# Fitting an antibody Fv to a Halapricum polyketide cyclase/dehydrase family protein

How do you cover exposed aromatic side chains while also satisfying the charges and backbone polar groups around them? That was the problem at this largely helical site on a Halapricum protein of the polyketide cyclase/dehydrase family. All structures and binding outcomes here were predicted by computer, not measured.

Target sequence: MFHSEAELTVSVPPRTAFSFVADPYNLVKLIPGLLRVTEVTERSDGTRRGRYEYELAGISLTGAFEDTHHEEPALLVRSLTGAVEGTWRYRFEDAPGGTTITHVAELEFPETVLDRLPELAVQAYVDGEIQTAIATLRAFLNVEQ

Starting Fv: VH: QVQLQESGPGLVKPSETLSLTCTVSGFSISDSLWHWVRQAPGKGLEWLGVIYAEGDARYNTPFTSRLTISVDTSKNQFSLKLSSVTAADTAVYYCARLAPLKPTHWGQGTLVTVSS VL: EIVLTQSPDFQSVTPKEKVTITCRASQSVTEHLHWYQQKPDQSPKLLIKHASVLVSGIPSRFSGSGSGTDFTLTINSLEAEDAATYYCQQDLGFPYTFGQGTKLEIK

Structure prediction before any mutation:
């Protein structure tokens, strides 16, 4: 189980931040290794599911995602299955002038990854992806003065 | 206010490398993603690629073997190198910020002509 | 790659008339579609974002509609300054793509 988390404060309201993150096609823009999402459907309660295609160190990783919690505008939990197993959790809290977003990833990788890469390298990769995602969220969501 | 300006040689010989730099002012380059777009004379717009501040890049498929985009955060600049150019690479090259929740910003564009 | 096909390629239009430009995507882009105006020797200028949201400072005669694969840019009462080339653009994912453009001229 690989764990990584980061937090940022952005200058938009929680509902705006939530709506942006909840759109799976926006994740393709946030995460450099996420090549595409497909078969995206939205259920009547606003939860989404679909498929992901991800690349880690040249290794193709495919599977499905599904929102297991959708408490607009405060909490989104996105479950991953297939090549990658685990969860992506996003918490959105009011803050002065905007929203604090907490992003937590808890992931397991298949033997095709773990046979090729030391655990420290996999952990560093996960940490790097979370930091890139946070930096990109800041870039997209902060309002210019 | 955010401003982008392209700079580099306006004339490049065939088979050589086209090299351009975009200088960003009024905004930290670390706080966004940065794009290159080109437009051949009389033609439409063509997206080339994007770079993240930490140096990861995504490229349009036809350019993956010839195009490198890089960032220099200490100079608040990002750059484009396109190798093995031909006359088909003659275009106006734009640097841009294309963020979905922010105002878009485009450089003025710079014409690069590929000719002997 | 998501192909955007605009119609028409060219249109000559009388001032004050209504102009409609369409953009069709090869697959659904949801509302991840934007409209640009480009005048000769100028950089593209964003008019409409997310299919239908008018950008601040753009005249209200411009509007956008559509979702999924079919989108429309409308100019309700054409002004002389609206003579330009118009592009749709999608950012559903990478690569970003543009339509081939629609050139509007004034009769």
């Amino acid at each position: 189980m690989f764990h990584s988390e980061a937090e940022l404060t952005v200058s938009v309201p929680p509902r705006t931040a939530f709506s942006f993150v909840a759109d799976p096609y926006n994740l393709v823009k946030l995460i450099p290794g996420l090549l595409r999402v497909t078969e995206v459907t939205e259920r009547s309660d606003g939860t989404r599911r679909g498929r992901y295609e991800y690349e880690l160190a040249g290794i193709s990783l495919t599977g499905a995602f599904e929102d297991t919690h959708h408490e607009e505008p405060a909490l989104l939990v996105r479950s991953l299955t297939g090549a990658v197993e685990g969860t992506w959790r996003y918490r959105f809290e009011d803050a002065p002038g905007g929203t604090t977003i907490t992003h937590v990833a808890e992931l397991e990788f298949p033997e095709t990854v773990l046979d090729r890469l030391p655990e420290l390298a996999v952990q560093a990769y996960v940490d790097g992806e979370i930091q890139t995602a946070i930096a990109t969220l800041r870039a997209f969501l902060n309002v210019e003065q | 206010q955010v401003q982008l300006q392209e700079s580099g040689p306006g004339l490049v010989k065939p088979s050589e490398t086209l090299s351009l730099t975009c200088t960003v002012s009024g905004f930290s380059i670390s706080d966004s993603l940065w794009h290159w777009v080109r437009q051949a004379p009389g033609k439409g717009l063509e997206w080339l690629g994007v770079i993240y501040a930490e140096g990861d890049a995504r490229y349009n498929t036809p350019f993956t073997s010839r195009l490198t985009i890089s960032v220099d955060t200490s100079k608040n600049q990002f750059s484009l190198k396109l190798s093995s150019v031909t006359a088909a690479d003659t275009a106006v090259y734009y640097c841009a910020r294309l963020a979905p929740l922010k105002p878009t910003h485009w450089g003025q564009g710079t014409l690069v002509t590929v000719s002997s | 790659e998501i192909v955007l096909t605009q119609s028409p390629d060219f249109q000559s239009v009388t001032p004050k008339e209504k102009v409609t430009i369409t953009c069709r995507a090869s697959q659904s882009v949801t509302e991840h579609l934007h409209w640009y105006q480009q005048k000769p020797d100028q950089s593209p200028k964003l008019l409409i974002k997310h299919a239908s949201v008018l950008v601040s400072g753009i005249p209200s005669r411009f509007s956008g509609s559509g979702s999924g694969t079919d989108f429309t840019l409308t100019i309700n009462s054409l002004e002389a300054e609206d003579a330009a080339t118009y592009y749709c653009q999608q950012d559903l994912g990478f690569p970003y793509t543009f339509g081939q453009g629609t050139k509007l001229e004034i009769k």

Numbering is sequential along each chain and follows no antibody scheme. Binder residues are marked heavy or light, and all others belong to the target. Each design was built on, and compared with, the best one so far, called the working design.

## CDR-H2 and the target backbone

The first design carried heavy A53L, replacing an alanine that had no steady target contact. Set against the starting Fv, its predicted binding was indistinguishable, and the substitution was not kept. The leucine reached target A135 and heavy Y52 gained contact with K29, but light D91 lost its salt bridge to K29. These changes may have cancelled out.

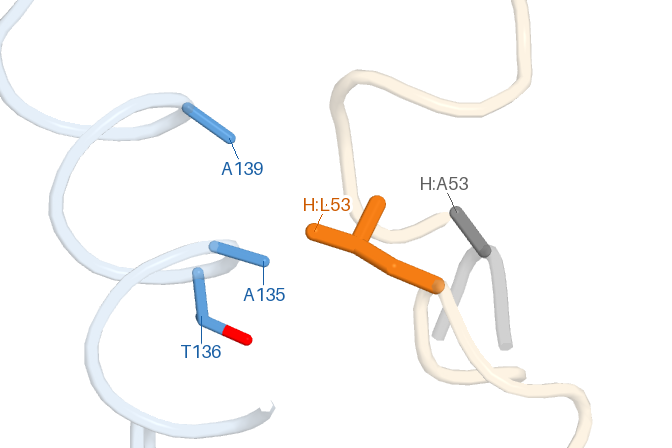
Heavy A53L near target A135, T136 and A139, with the old side chain gray, the new one orange and target residues blue. Only one of the repeated predictions is pictured each time, with dashes for its possible hydrogen bonds; the description keeps to bonds found in a majority of the models.

Heavy R58F replaced an arginine that hydrogen-bonded to the backbone of target P32. In terms of modelled binding, this made the Fv far inferior to the working design. No reliable pose emerged. A phenyl ring lacks arginine's hydrogen-bond donors, so losing that backbone bond was a plausible cause.

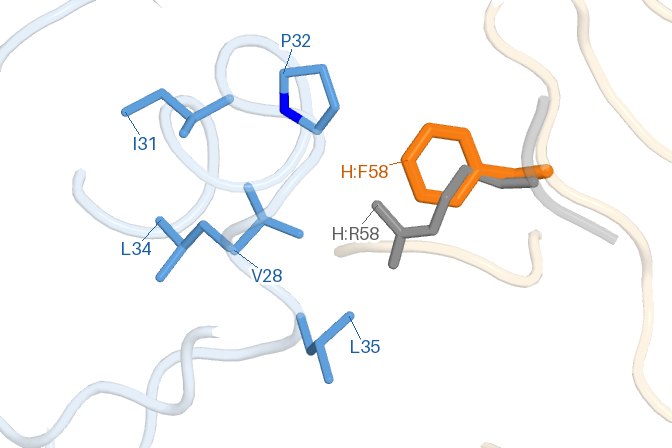
Heavy R58F beside target I31, P32 and L34.

## The light chain around target Y25

Heavy A53L returned alongside light L92R/G93E. The alanine had no steady partner, light L92 lay against target Y25, and light G93 only grazed V28. The combination was predicted to enhance affinity and became the working design.

Heavy L53 again met A135. Light R92 kept the Y25 contact despite sitting near the like charge of target R36, which light E93 just reached. Since heavy A53L alone had been neutral, the light pair probably mattered, perhaps with glutamate offsetting the neighboring positive charges. Neither light substitution was tested separately.

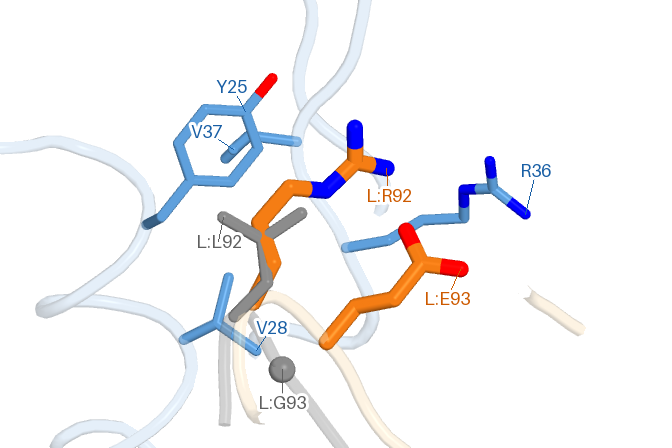
Light L92R/G93E with target Y25, V28, R36 and V37.

Light T30S removed a methyl group from a CDR-L1 threonine that skimmed target Y25. The model made this a tighter binder than the working design, so it was carried forward. The serine rested more fully against Y25, suggesting that an unbranched side chain let the loop approach the ring more closely.

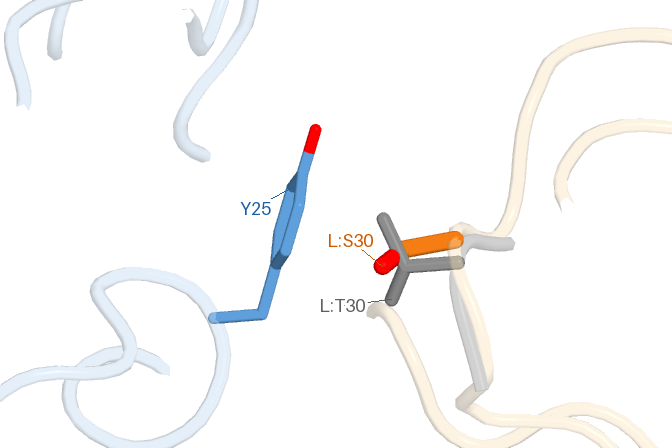
Light T30S next to target Y25.

## Both chains across the aromatic surface

The next design combined heavy R58W with light H32A/R92V. Heavy R58 had been touching P32 and hydrogen-bonding to the backbone of I31, P32 and L34. Light H32 had a hydrogen bond to D23, and both light residues leaned on Y25. The result was a large loss of predicted affinity. The complex could not be modelled with confidence. Removing hydrogen bonds from both chains was a likely reason, consistent with heavy R58F, though the blame could not be divided.

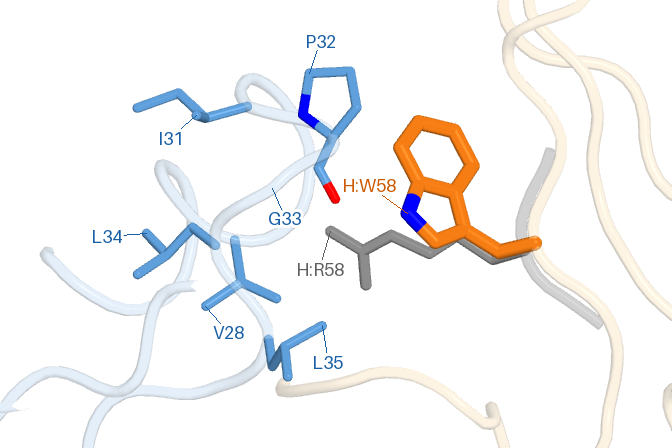
Heavy R58W laid onto the earlier design's pose, near target I31, P32 and L34.

Heavy L101N came with light R92N/F94L. Heavy L101 had nestled against target F20 and L141, light R92 covered Y25, and light F94 brushed V28 and K29. Compared with the working design, computed binding was far inferior. There was no trustworthy pose to inspect. Putting a polar amide into a hydrophobic patch could have been costly, but so could either light substitution.

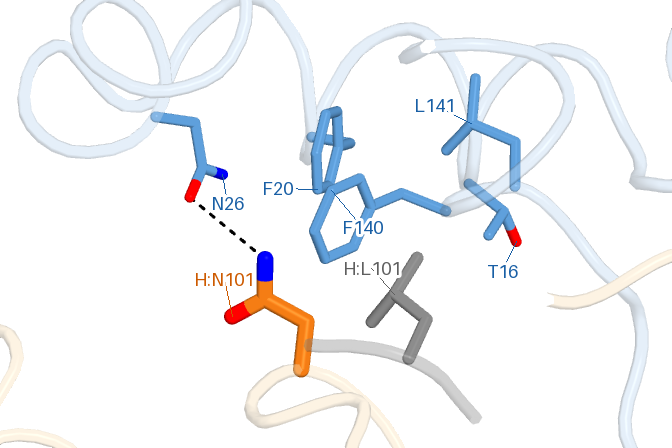
Heavy L101N among target F20, F140 and L141.

Heavy L33Y enlarged a CDR-H1 leucine that sat against target T136 and F140. For predicted binding, this left the Fv far below the working design. Tyrosine touched the same residues, yet heavy Y52 lost contact with P32 and heavy R58 lost its bond to the L34 backbone. The bulkier ring may have displaced CDR-H2, at a cost that outweighed separating the like charges of heavy D56 and target E129.

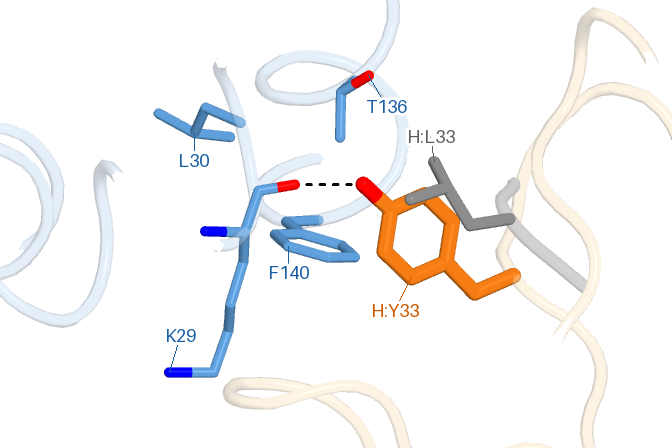
Heavy L33Y with target K29, L30, T136 and F140.

## CDR-H2, CDR-H3 and the light loops

Heavy Y52T/K102D was paired with light R92L. Heavy Y52 had hydrogen-bonded to the K29 backbone and touched P32 and T132. Heavy K102 had bonded to the backbone of A139 and N142 while lying along F140, N142 and E144, and light R92 contacted Y25. The set was computed to reduce affinity sharply, and its pose was uncertain. Losing the tyrosine's contacts or placing a carboxylate near E144 might have contributed.

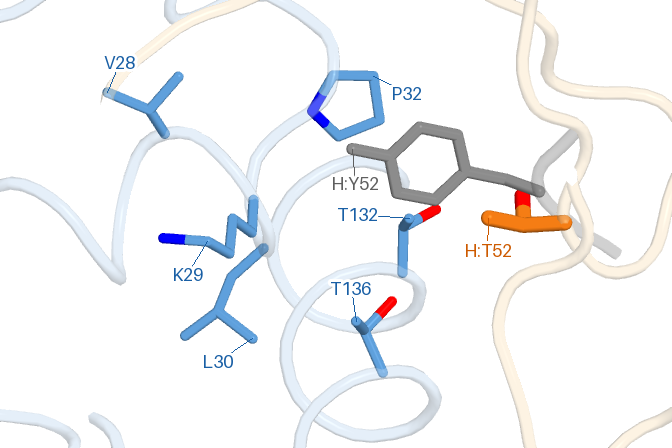
Heavy Y52T laid onto the earlier design's pose, near target K29, P32 and T132.

Heavy Y52R/P100F/H105Y changed that same tyrosine, a proline resting on target F20, K29 and F140, and a histidine at the edge of E144. This was predicted to bind more tightly, and all three substitutions entered the working design.

The new side chains explained little. Heavy R52 only skirted V28 through P32, heavy F100 had no steady contact, and heavy Y105 remained marginal to E144. Elsewhere, heavy K102 gained a bond to the R138 backbone, light D91 formed a salt bridge with K29, and heavy D56 no longer sat near E129, although heavy L101 lost L141. The benefit may have come from a shift in the overall fit.

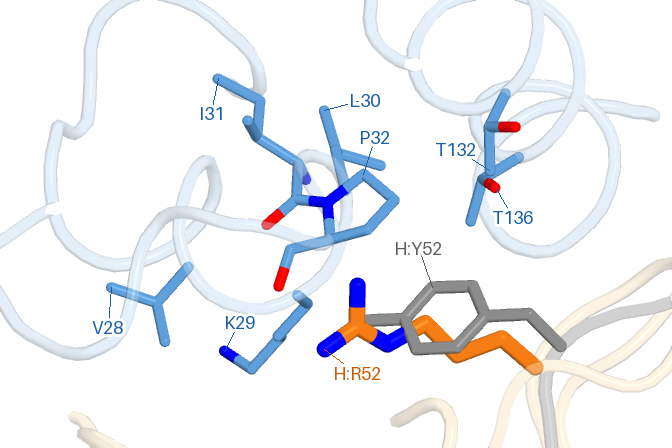
Heavy Y52R beside target V28 through P32, T132 and T136.

Heavy S32L was combined with light H32T/R92W. The serine had scarcely reached A139, while light H32 bonded to D23 and shared Y25 with light R92. Predicted affinity fell steeply, and the model found no dependable placement. As with the design containing light H32A, losing the D23 bond was a reasonable suspect, but it was never isolated.

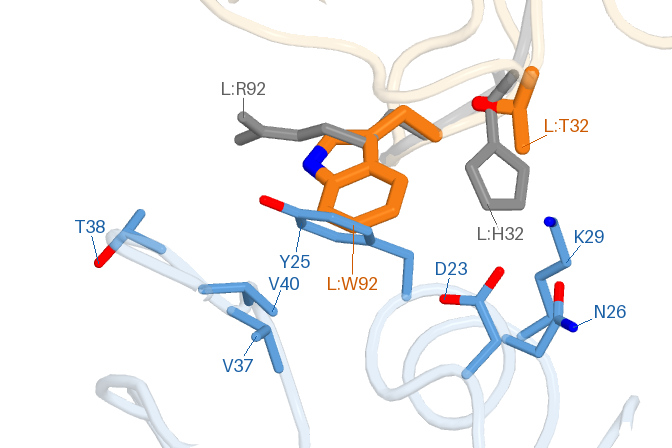
Light H32T/R92W laid onto the earlier design's pose, near target D23, Y25 and K29.

## The charged side chains of the heavy loops

Heavy R97N with light R92I/F94Y replaced residues that had, respectively, formed a salt bridge with target E144, contacted Y25 and rested on K29. Against the working design, predicted binding was inferior. Heavy N97 had no steady partner, light I92 retained Y25, and light Y94 only grazed V28 and K29. Heavy R58 lost its L34 bond and heavy K102 lost its R138 bond and A139 packing, while heavy L33 picked up A139. Several losses probably added up.

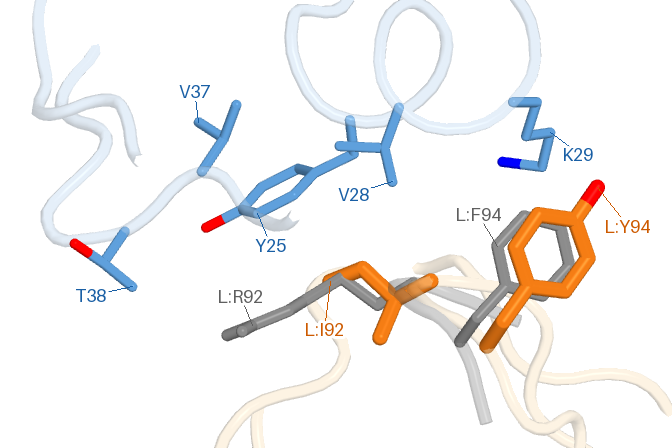
Light R92I/F94Y with target Y25, V28 and K29.

Heavy E54V replaced a glutamate that by then had no steady target contact. In modelled binding it was on par with the working design, which stayed unchanged. Valine only brushed T132, so the position seemed too peripheral in this background for the swap to matter.

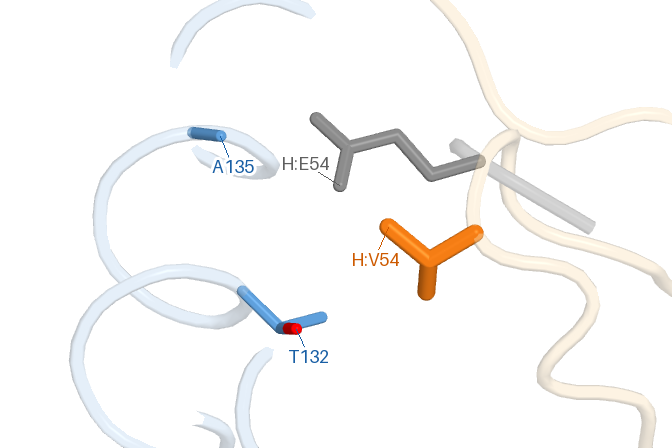
Heavy E54V near target T132 and A135.

Heavy L53A/F100P/K102D restored two starting residues and reversed a charge. The leucine had touched T136, and the phenylalanine had no steady partner. The lysine had bonded to the backbone of R138, A139 and N142, lain along that segment and formed a salt bridge with E144. The change was predicted to be roughly affinity-neutral and was not adopted.

Heavy A53 and D102 made no steady contacts. The heavy R97 salt bridge also disappeared, as did the contacts of heavy A99 with F140 and heavy L101 with F20. However, heavy P100 settled on K29 and F140, and heavy L101 met A139 and F140. That repacking may have compensated for the lost polar contacts.

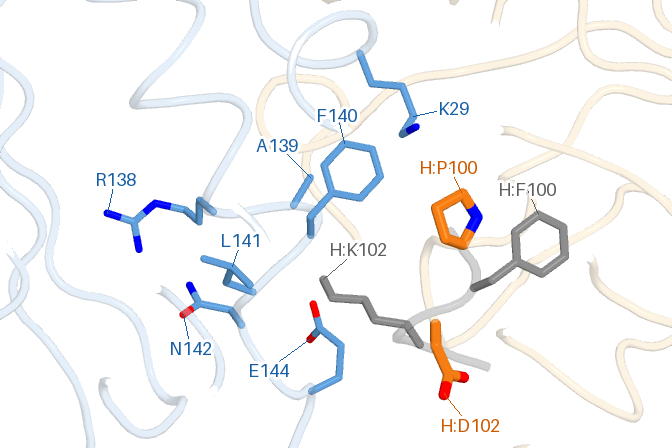
Heavy F100P/K102D with target K29, A139, F140, N142 and E144.

Heavy R52D/L53A/K102D changed the same leucine and lysine, plus the arginine skirting target V28 through P32. This was expected to be a far looser binder than the working design, and it gave no convincing pose. Because the preceding design had tolerated heavy L53A/K102D, the likely difference was the aspartate at heavy 52, the absence of a compensating proline at heavy 100, or both.

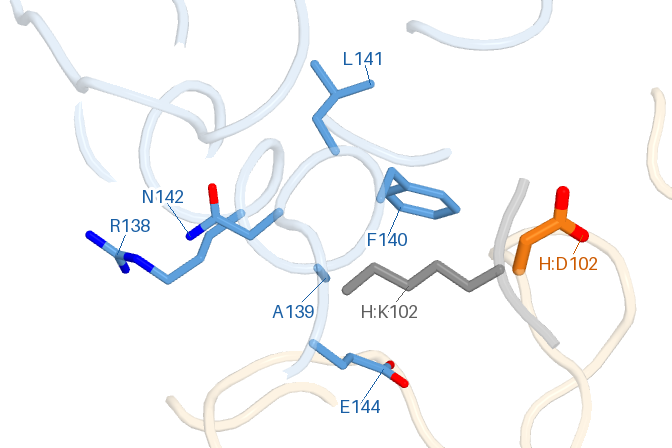
Heavy K102D laid onto the earlier design's pose, near target R138, A139, N142 and E144.

## The whole interface

The best design overall carried heavy Y52R/A53L/P100F/H105Y and light T30S/L92R/G93E. Its predicted binding was far better than that of the starting Fv, and its confidently modelled interface included a salt bridge from light E93 to target R36.

Final Fv: VH: QVQLQESGPGLVKPSETLSLTCTVSGFSISDSLWHWVRQAPGKGLEWLGVIRLEGDARYNTPFTSRLTISVDTSKNQFSLKLSSVTAADTAVYYCARLAFLKPTYWGQGTLVTVSS VL: EIVLTQSPDFQSVTPKEKVTITCRASQSVSEHLHWYQQKPDQSPKLLIKHASVLVSGIPSRFSGSGSGTDFTLTINSLEAEDAATYYCQQDREFPYTFGQGTKLEIK

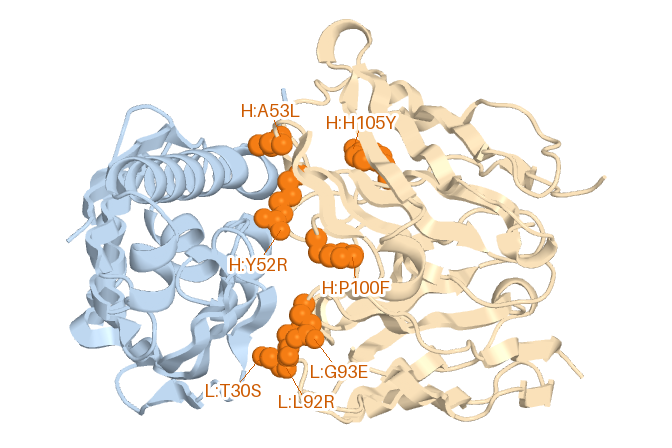
The final complex, with the target pale blue, the binder pale orange and side chains that differ from the start as orange spheres.

On the evidence of single substitutions, the predictions favored arginine at heavy 58 to bond with the backbone around target P32, leucine at heavy 33 against F140, and a small serine at light 30 beside Y25. They disfavored phenylalanine at heavy 58 and tyrosine at heavy 33, while heavy 54 accepted either glutamate or valine.

Grouped substitutions gave more tentative support to histidine at light 32 for D23, arginine and glutamate at light 92 and 93 for Y25 and R36, phenylalanine at light 94 for K29, and a hydrophobic side chain at heavy 101 for F20. The predictions also leaned toward positive residues at heavy 52, 97 and 102, the latter two facing E144, although one repacked loop managed without those salt bridges. They argued against making heavy 52 and 102 acidic together, and against stripping hydrogen-bond donors from both chains at once.